# Minibinder variants against an HMA domain-containing protein

Target, HMA domain-containing protein: MKTVTLNIEGMTCGGCVNSVTRILEAVEGVEKAHVDLASGRAVINIAEGKTDTAQLIEAIENAGFDASLPA

Starting minibinder: SERQREFLVMISKQFRAAVERHGARSAEDVERVREKMNRQADHMLFENGLDSPEFRERVRQRLREDERRIVDELNN

Predicted starting complex, target first:
């Protein structure tokens, strides 16, 4: 199990948090996603071999949000 | 309704912010960002309980209006 942390731009309301959480949880290999509105961060526990950081970013970007690795 | 009006204001602000984040410099760039915003808006409409065919179309109309203004600004 691996933990991935992403910055999410464009999250301005609780509905955005629910949307991003649902999007991440729908990705095969994601065990848990915690999204924090105040920080704009998502902490995701993934099963290596089923998914990776790039697939998580792609899923978020395809849904219309912007995702990046924290600096 | 008030919730609908607030949503339109919010999505419009997010669209402009997204145009800036993506460094959009052409009408084609802005169109690509608008299409991405349509997908984001659909998710947000669902989560906020505002998703109806009529309001979804209203949101798309607002973003096309914003796109037109942004493209005009790029040309000037």
């Amino acid at each position: 199990m691996k933990t991935v942390t992403l910055n999410i731009e464009g999250m301005t309301c609780g509905g955005c948090v629910n949307s991003v959480t649902r999007i991440l949880e729908a990705v095969e290999g994601v065990e848990k996603a915690h999204v924090d509105l105040a920080s704009g961060r998502a902490v995701i526990n993934i099963a290596e071999g089923k998914t990776d950081t790039a697939q998580l970013i792609e899923a978020i970007e395809n849904a219309g949000f912007d995702a990046s690795l924290p600096a | 309704s008030e919730r609908q009006r607030e949503f339109l204001v919010m999505i419009s602000k997010q669209f402009r912010a997204a145009v800036e984040r993506h460094g959009a410099r052409s009408a084609e760039d802005v169109e690509r960002v608008r299409e991405k915003m349509n997908r984001q808006a659909d998710h947000m409409l669902f989560e906020n309980g505002l998703d109806s065919p009529e309001f979804r179309e209203r949101v798309r109309q607002r973003l096309r209006e914003d796109e037109r203004r942004i493209v005009d600004e790029l040309n000037n």

All structures were computed, so every binding effect below is a prediction rather than a measurement.

## R39A

For the R39A variant, binding was expected to be weaker than the parent sequence's. On binder helix 2, Arg39 had rested against target Asn62 and hydrogen-bonded to its backbone. Ala39 could not be placed reliably, but a methyl side chain cannot form that bond, which may explain the loss. Arg39 was kept.

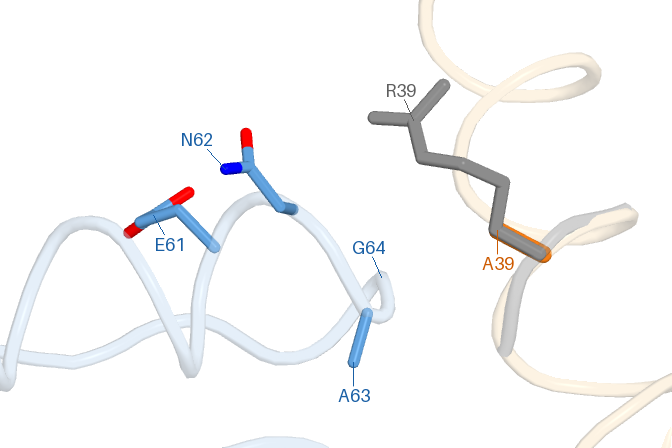
R39A near target Glu61, Asn62, Ala63 and Gly64, with the old side chain gray, the new one orange and target residues blue. Throughout, dashed lines are the polar contacts of just the one model drawn; some don't hold up in repeat predictions, and the text doesn't count them.

## E47D

With E47D, predicted binding improved greatly. On binder helix 2, Glu47 had lain along target Gly15, Asn18 and Ser19 and formed a salt bridge with Arg22. Asp47 kept the bridge, sat against target Ser19 and Arg22, and added a hydrogen bond to Ser19. Binder His43 also gained a hydrogen bond to target Arg22, while binder Met10 and Met44 picked up target Cys13 and Gly15, respectively. One methylene shorter, aspartate probably held its charge where it could serve both the serine and the arginine. This variant became the parent sequence.

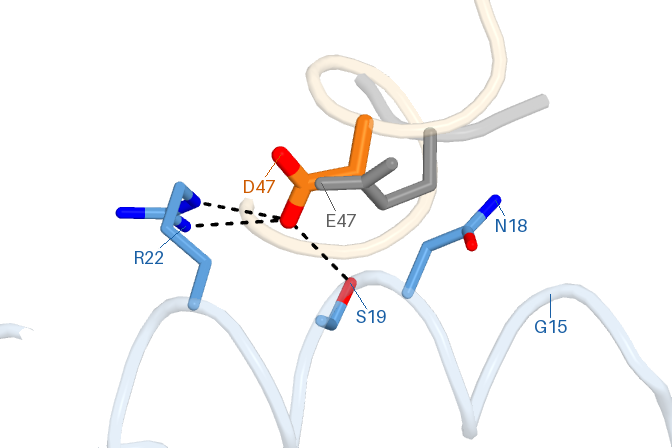
E47D beside target Gly15, Asn18, Ser19 and Arg22.

## K36M

The K36M mutation compromised predicted affinity for the target. Lys36, on binder helix 2, had formed salt bridges with target Glu61 and Asp66, whereas Met36 retained only the contact with Gly64. Binder Gln14 also lost its hydrogen bond to the backbone of target Gly10. Methionine is similar in size to lysine but neutral, which suggested that this acidic patch favored a positive charge. Lys36 stayed.

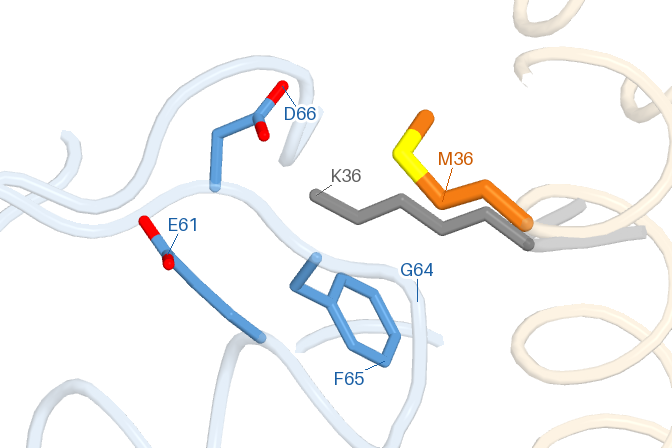
K36M with target Glu61, Gly64, Phe65 and Asp66.

## K36R

With K36R, computed binding stayed about where it was. Binder Arg36 preserved the salt bridges to target Glu61 and Asp66 and added hydrogen bonds to the backbones of Glu61 and Phe65. The extra bonds brought no evident benefit, so either long, positive side chain seemed sufficient. The parent sequence was unchanged.

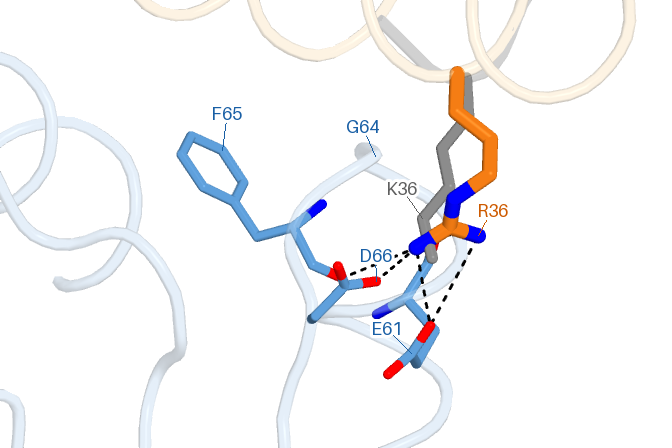
K36R with target Glu61, Gly64, Phe65 and Asp66.

## H43A

The predicted binding outlook for H43A was roughly neutral. On binder helix 2, Ala43 kept the backbone hydrogen bond to target Ser19 but gave up histidine's bond to Arg22 and its contacts with Ile23 and Ala63. Binder Lys36 gained a bond to the backbone of target Phe65. Either that compensated, or the ring had contributed less than its contacts implied. His43 was retained.

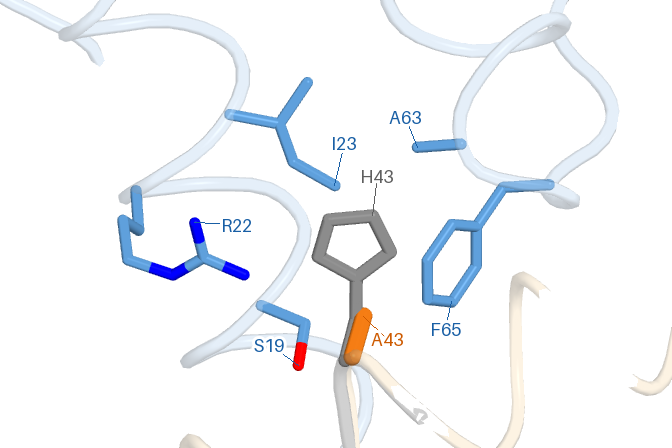
H43A among target Ser19, Arg22, Ile23, Ala63 and Phe65.

## Q40R

Given Q40R, the model expected improved binding. Like the glutamine before it on binder helix 2, Arg40 made a backbone-to-backbone hydrogen bond with target Ala63, bonded to the Gly64 backbone and lay against Gly64 and Phe65. It also formed a salt bridge with target Asp66. Adding a complementary charge without sacrificing the existing contacts was the likely benefit. Q40R entered the parent sequence.

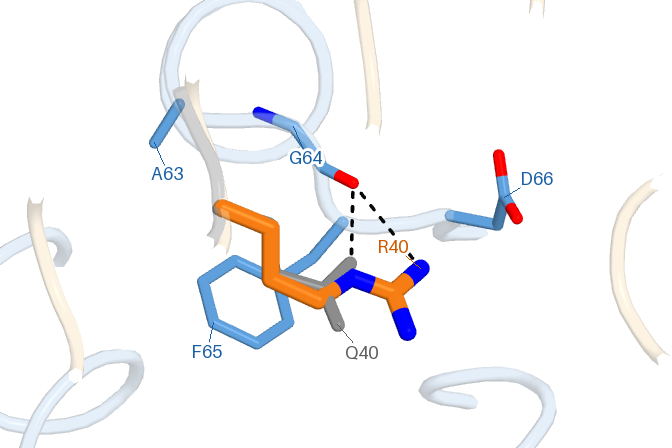
Q40R alongside target Ala63, Gly64, Phe65 and Asp66.

## R40N

For the R40N variant, binding was expected to be far weaker than the parent sequence's. Binder Arg40 had engaged the target from Ala63 through Asp66, whereas the placement of Asn40 was uncertain. Asparagine may have been too short to reach the loop as glutamine and arginine had, though no dependable contacts were available to support that reading. Arg40 stayed.

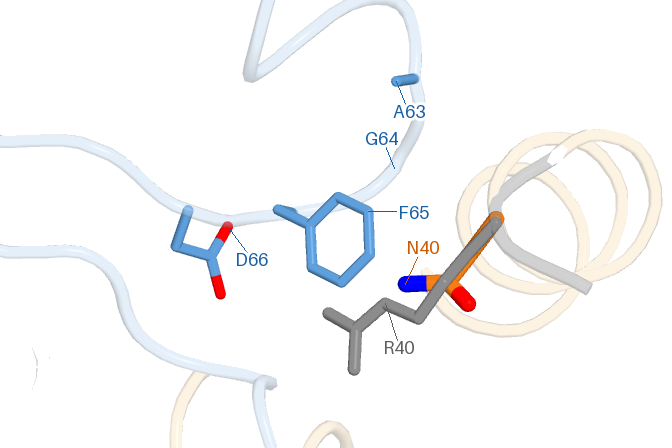
R40N alongside target Ala63, Gly64, Phe65 and Asp66.

## N48T

As for N48T, predicted binding was essentially unaffected. Asn48, on binder helix 2, had hydrogen-bonded to target Asn18 and the Gly15 backbone, while Thr48 only grazed Gly15. Those bonds apparently added little net stability, as often happens when water can satisfy the same groups. The mutation was not carried forward.

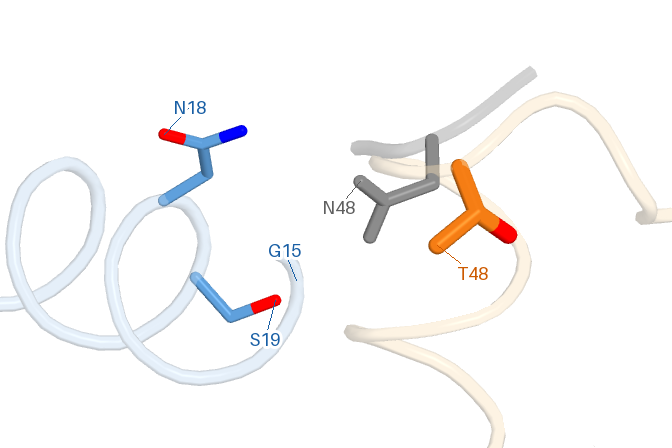
N48T near target Gly15, Asn18 and Ser19.

## R39L

The R39L mutation lowered modeled affinity for the target. Binder Leu39 lost the hydrogen bond to the backbone of target Asn62 and only skimmed Asn62, Ala63 and Gly64. Together with the alanine result, this suggested that nonpolar side chains could not replace a hydrogen-bond donor at the end of this target helix. Arg39 was kept.

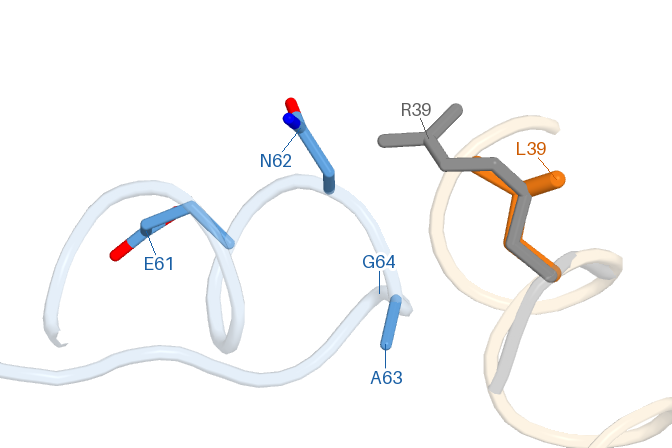
R39L near target Glu61, Asn62, Ala63 and Gly64.

## Q14W

With Q14W, computed binding went down. On binder helix 1, Gln14 had hydrogen-bonded to Thr12 in a target loop. Trp14 instead bonded to the backbone of target Gly10 and leaned on Cys16. The new contacts apparently did not repay the loss of the Thr12 bond or the cost of fitting a bulky ring. Gln14 remained.

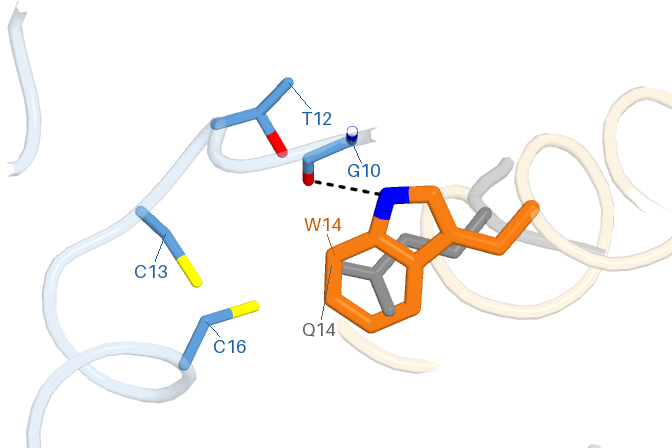
Q14W with target Gly10, Thr12, Cys13 and Cys16.

## R39W+F46Y

The predicted binding outlook for R39W+F46Y was negative. On binder helix 2, Trp39 lay against target Gly64 but lacked the bond to the Asn62 backbone. Binder Tyr46 brushed target Arg22, much as phenylalanine had. The earlier variants made position 39 the likelier cause, although this pair did not separate the two effects. Neither mutation was kept.

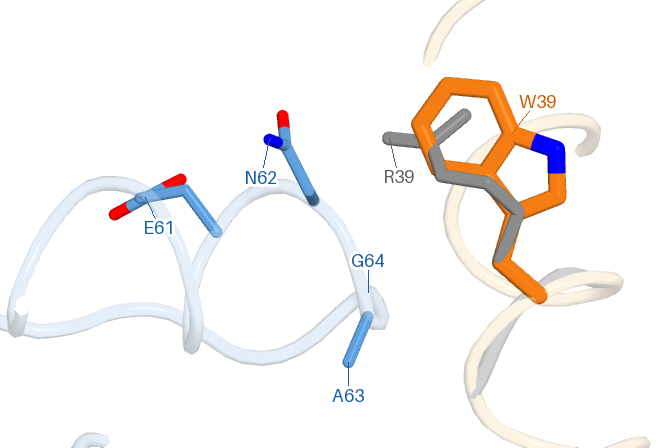
R39W near target Glu61, Asn62, Ala63 and Gly64.

## R39H

Given R39H, the model expected diminished binding. Binder His39 made only glancing contact with target Asn62, Ala63 and Gly64, and the backbone hydrogen bond was again missing. Histidine can donate such a bond, so arginine's reach probably mattered along with its polarity. The parent sequence kept Arg39.

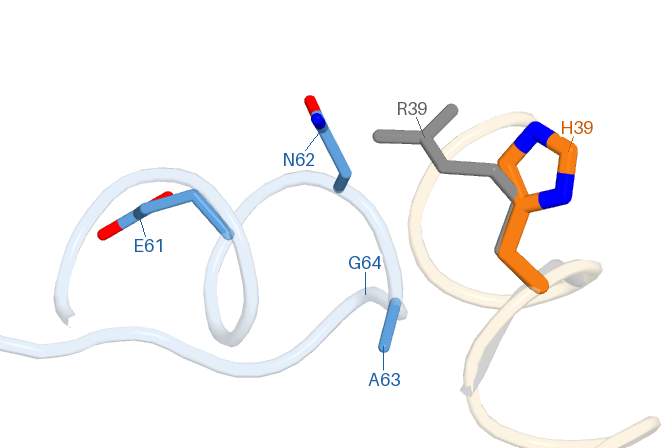
R39H near target Glu61, Asn62, Ala63 and Gly64.

## F46M+D47V

For the F46M+D47V variant, binding was expected to be much weaker than the parent sequence's. Binder Met46 lost phenylalanine's faint contact with target Arg22. Binder Val47 still sat against target Asn18, Ser19 and Arg22, but offered neither the salt bridge nor the hydrogen bond, and binder His43 lost its own bonds to target Ser19 and Arg22. Removing the carboxylate plausibly undid this polar network, though a contribution from F46M could not be excluded. Both mutations were dropped.

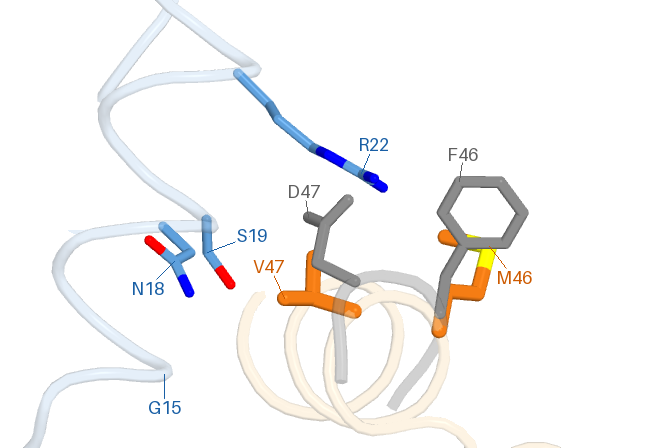
F46M+D47V beside target Gly15, Asn18, Ser19 and Arg22.

## R21G

In the case of R21G, predicted binding was about the same. Arg21, on binder helix 1, had contacted target Glu9 and formed a salt bridge with Asp66, while Gly21 made no lasting contact. These losses did not explain the result. Possibly the bridge was redundant, since binder Lys36 and Arg40 also paired with target Asp66. Arg21 was retained.

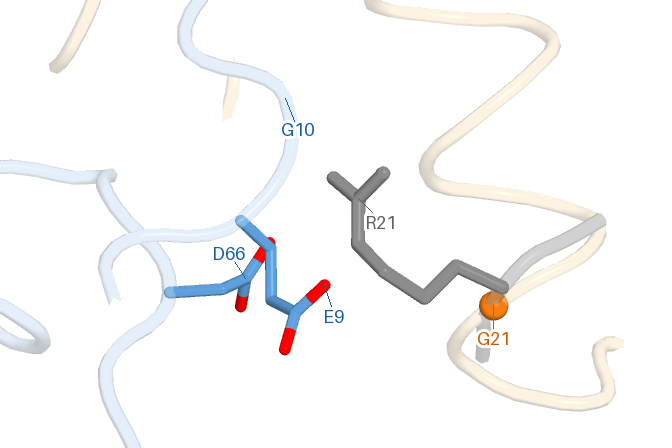
R21G with target Glu9, Gly10 and Asp66.

## R40L

The R40L mutation severely compromised predicted affinity. Binder Leu40 kept the backbone bond with target Ala63 and the contacts with Gly64 and Phe65, but lost the Gly64 hydrogen bond and the Asp66 salt bridge. Farther along the helix, binder Asn48 lost its bonds to target Gly15 and Asn18. Filling the space seemed insufficient without the long polar side chain that glutamine and arginine shared. Arg40 stayed.

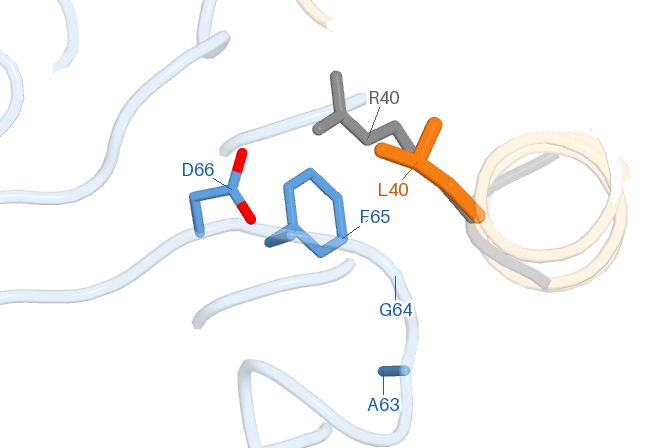
R40L alongside target Ala63, Gly64, Phe65 and Asp66.

## D47E

With D47E, modeled binding fell. Restoring binder Glu47 preserved the salt bridge with target Arg22 but removed the hydrogen bond to Ser19, along with the bond from binder His43 to target Arg22. Because the charge was unchanged, the reversal supported the idea that side-chain length set the fit against this target helix. Asp47 was kept.

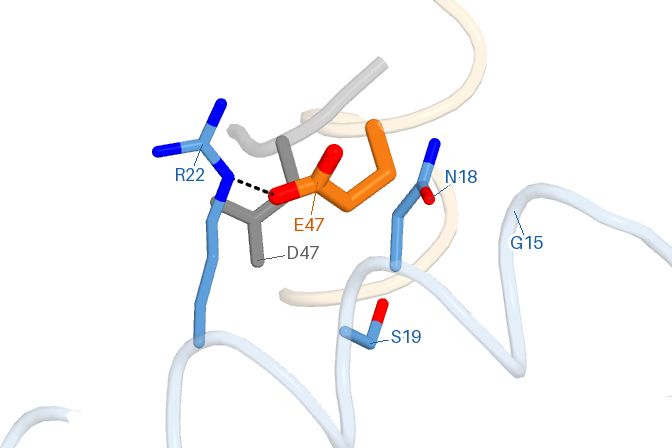
D47E beside target Gly15, Asn18, Ser19 and Arg22.

## K36G

The computed binding outlook for K36G was unfavorable. Binder Gly36 lost the salt bridges to target Glu61 and Asp66 and scarcely reached Ala63 and Gly64. Glycine can also loosen a helix, but the missing charge was the simplest explanation covering the methionine and arginine variants as well. Lys36 remained.

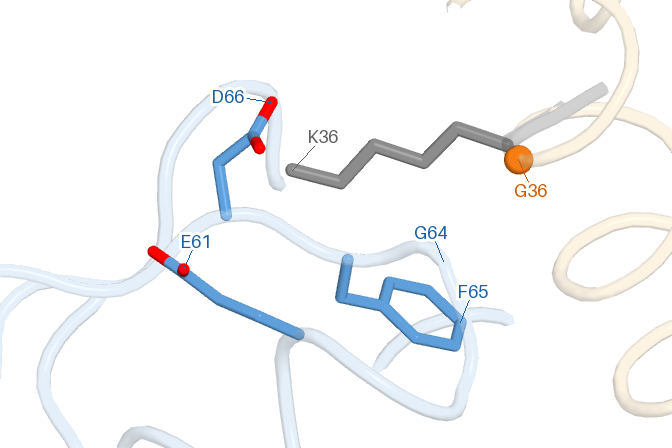
K36G with target Glu61, Gly64, Phe65 and Asp66.

## Q14Y

Given Q14Y, the model expected reduced binding. Binder Tyr14 settled against target Cys13 and Cys16 and gave up the hydrogen bond to Thr12. Binder Asn48 also lost its bonds to target Gly15 and Asn18. As with tryptophan, aromatic contact near the cysteines appeared to be a poor trade for glutamine's polar bond. The parent sequence was unchanged.

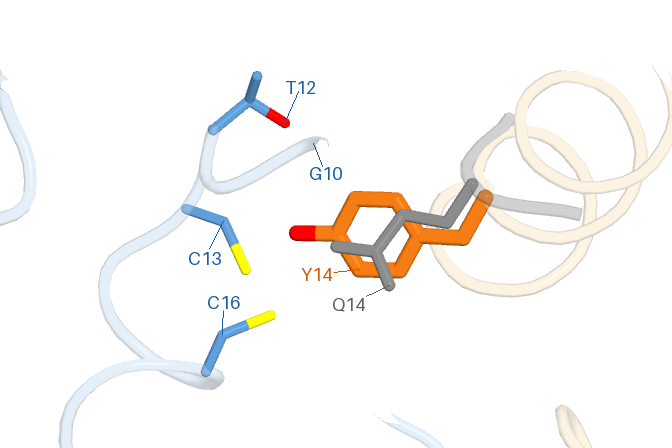
Q14Y with target Gly10, Thr12, Cys13 and Cys16.

## A18M+N48M

For the A18M+N48M variant, binding was expected to be stronger than the parent sequence's. On binder helix 1, Met18 lightly touched target Gly64 and Asp66, where alanine had made no stable contact. On helix 2, Met48 exchanged asparagine's hydrogen bonds for a slight touch on target Gly15. Binder His22 and Lys36 gained close contact with target Asp66 and Glu61, respectively, while binder Arg40 lost its salt bridge to target Asp66.

These contacts did not clearly explain the gain. Methionine may have filled space at the edge of the interface or suited helix 2 better than asparagine, but neither mutation could be credited alone. Both were carried forward.

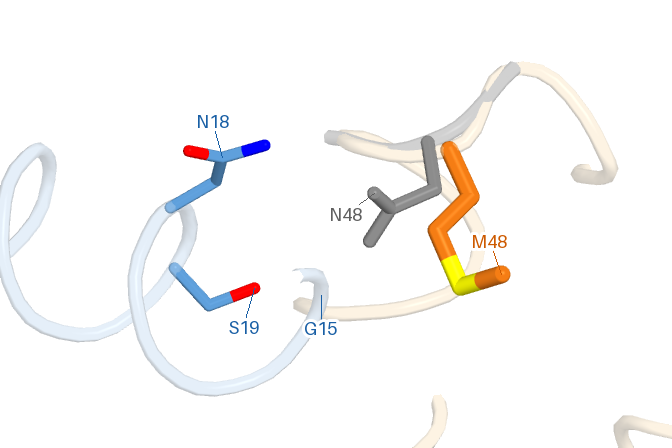
N48M near target Gly15, Asn18 and Ser19.

## A18M+Q40R+E47D+N48M

The best design overall combined these mutations and was predicted to bind far more strongly than the starting minibinder.

Final sequence: SERQREFLVMISKQFRAMVERHGARSAEDVERVREKMNRRADHMLFDMGLDSPEFRERVRQRLREDERRIVDELNN

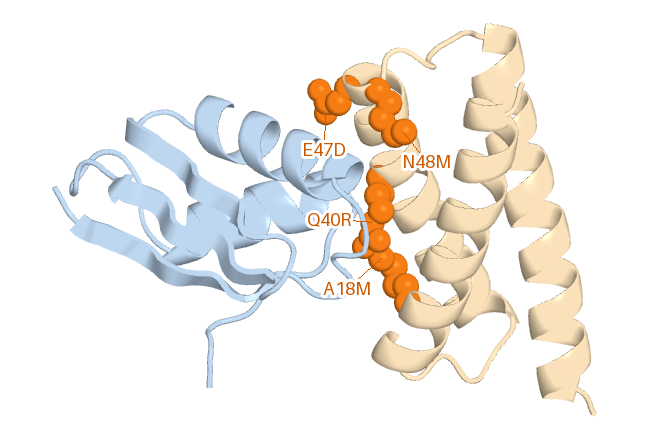
The final complex, with the target pale blue, the binder pale orange and the side chains of A18M+Q40R+E47D+N48M as orange spheres.

## What this target wants from a binder

The predictions favored an interface carried mainly by binder helix 2, with charges matched to the target and side chains of suitable length. Position 36 needed lysine or arginine facing target Glu61 and Asp66. Position 39 favored arginine, which reached the backbone of target Asn62. Position 40 favored a long hydrogen-bond donor along target Ala63 to Phe65, with arginine best, although its salt bridge was absent from the final design. Position 47 favored the short acid aspartate, which engaged both target Ser19 and Arg22. On binder helix 1, Gln14 was preferred opposite target Thr12.

Binder positions 21, 43 and 48 each tolerated losing polar contacts, and methionines at 18 and 48 helped as a pair. The predictions argued against neutral residues at binder position 36, shorter or nonpolar replacements at 39, asparagine or leucine at 40, large aromatic rings at 14, and lengthening or, probably, removing the acid at 47.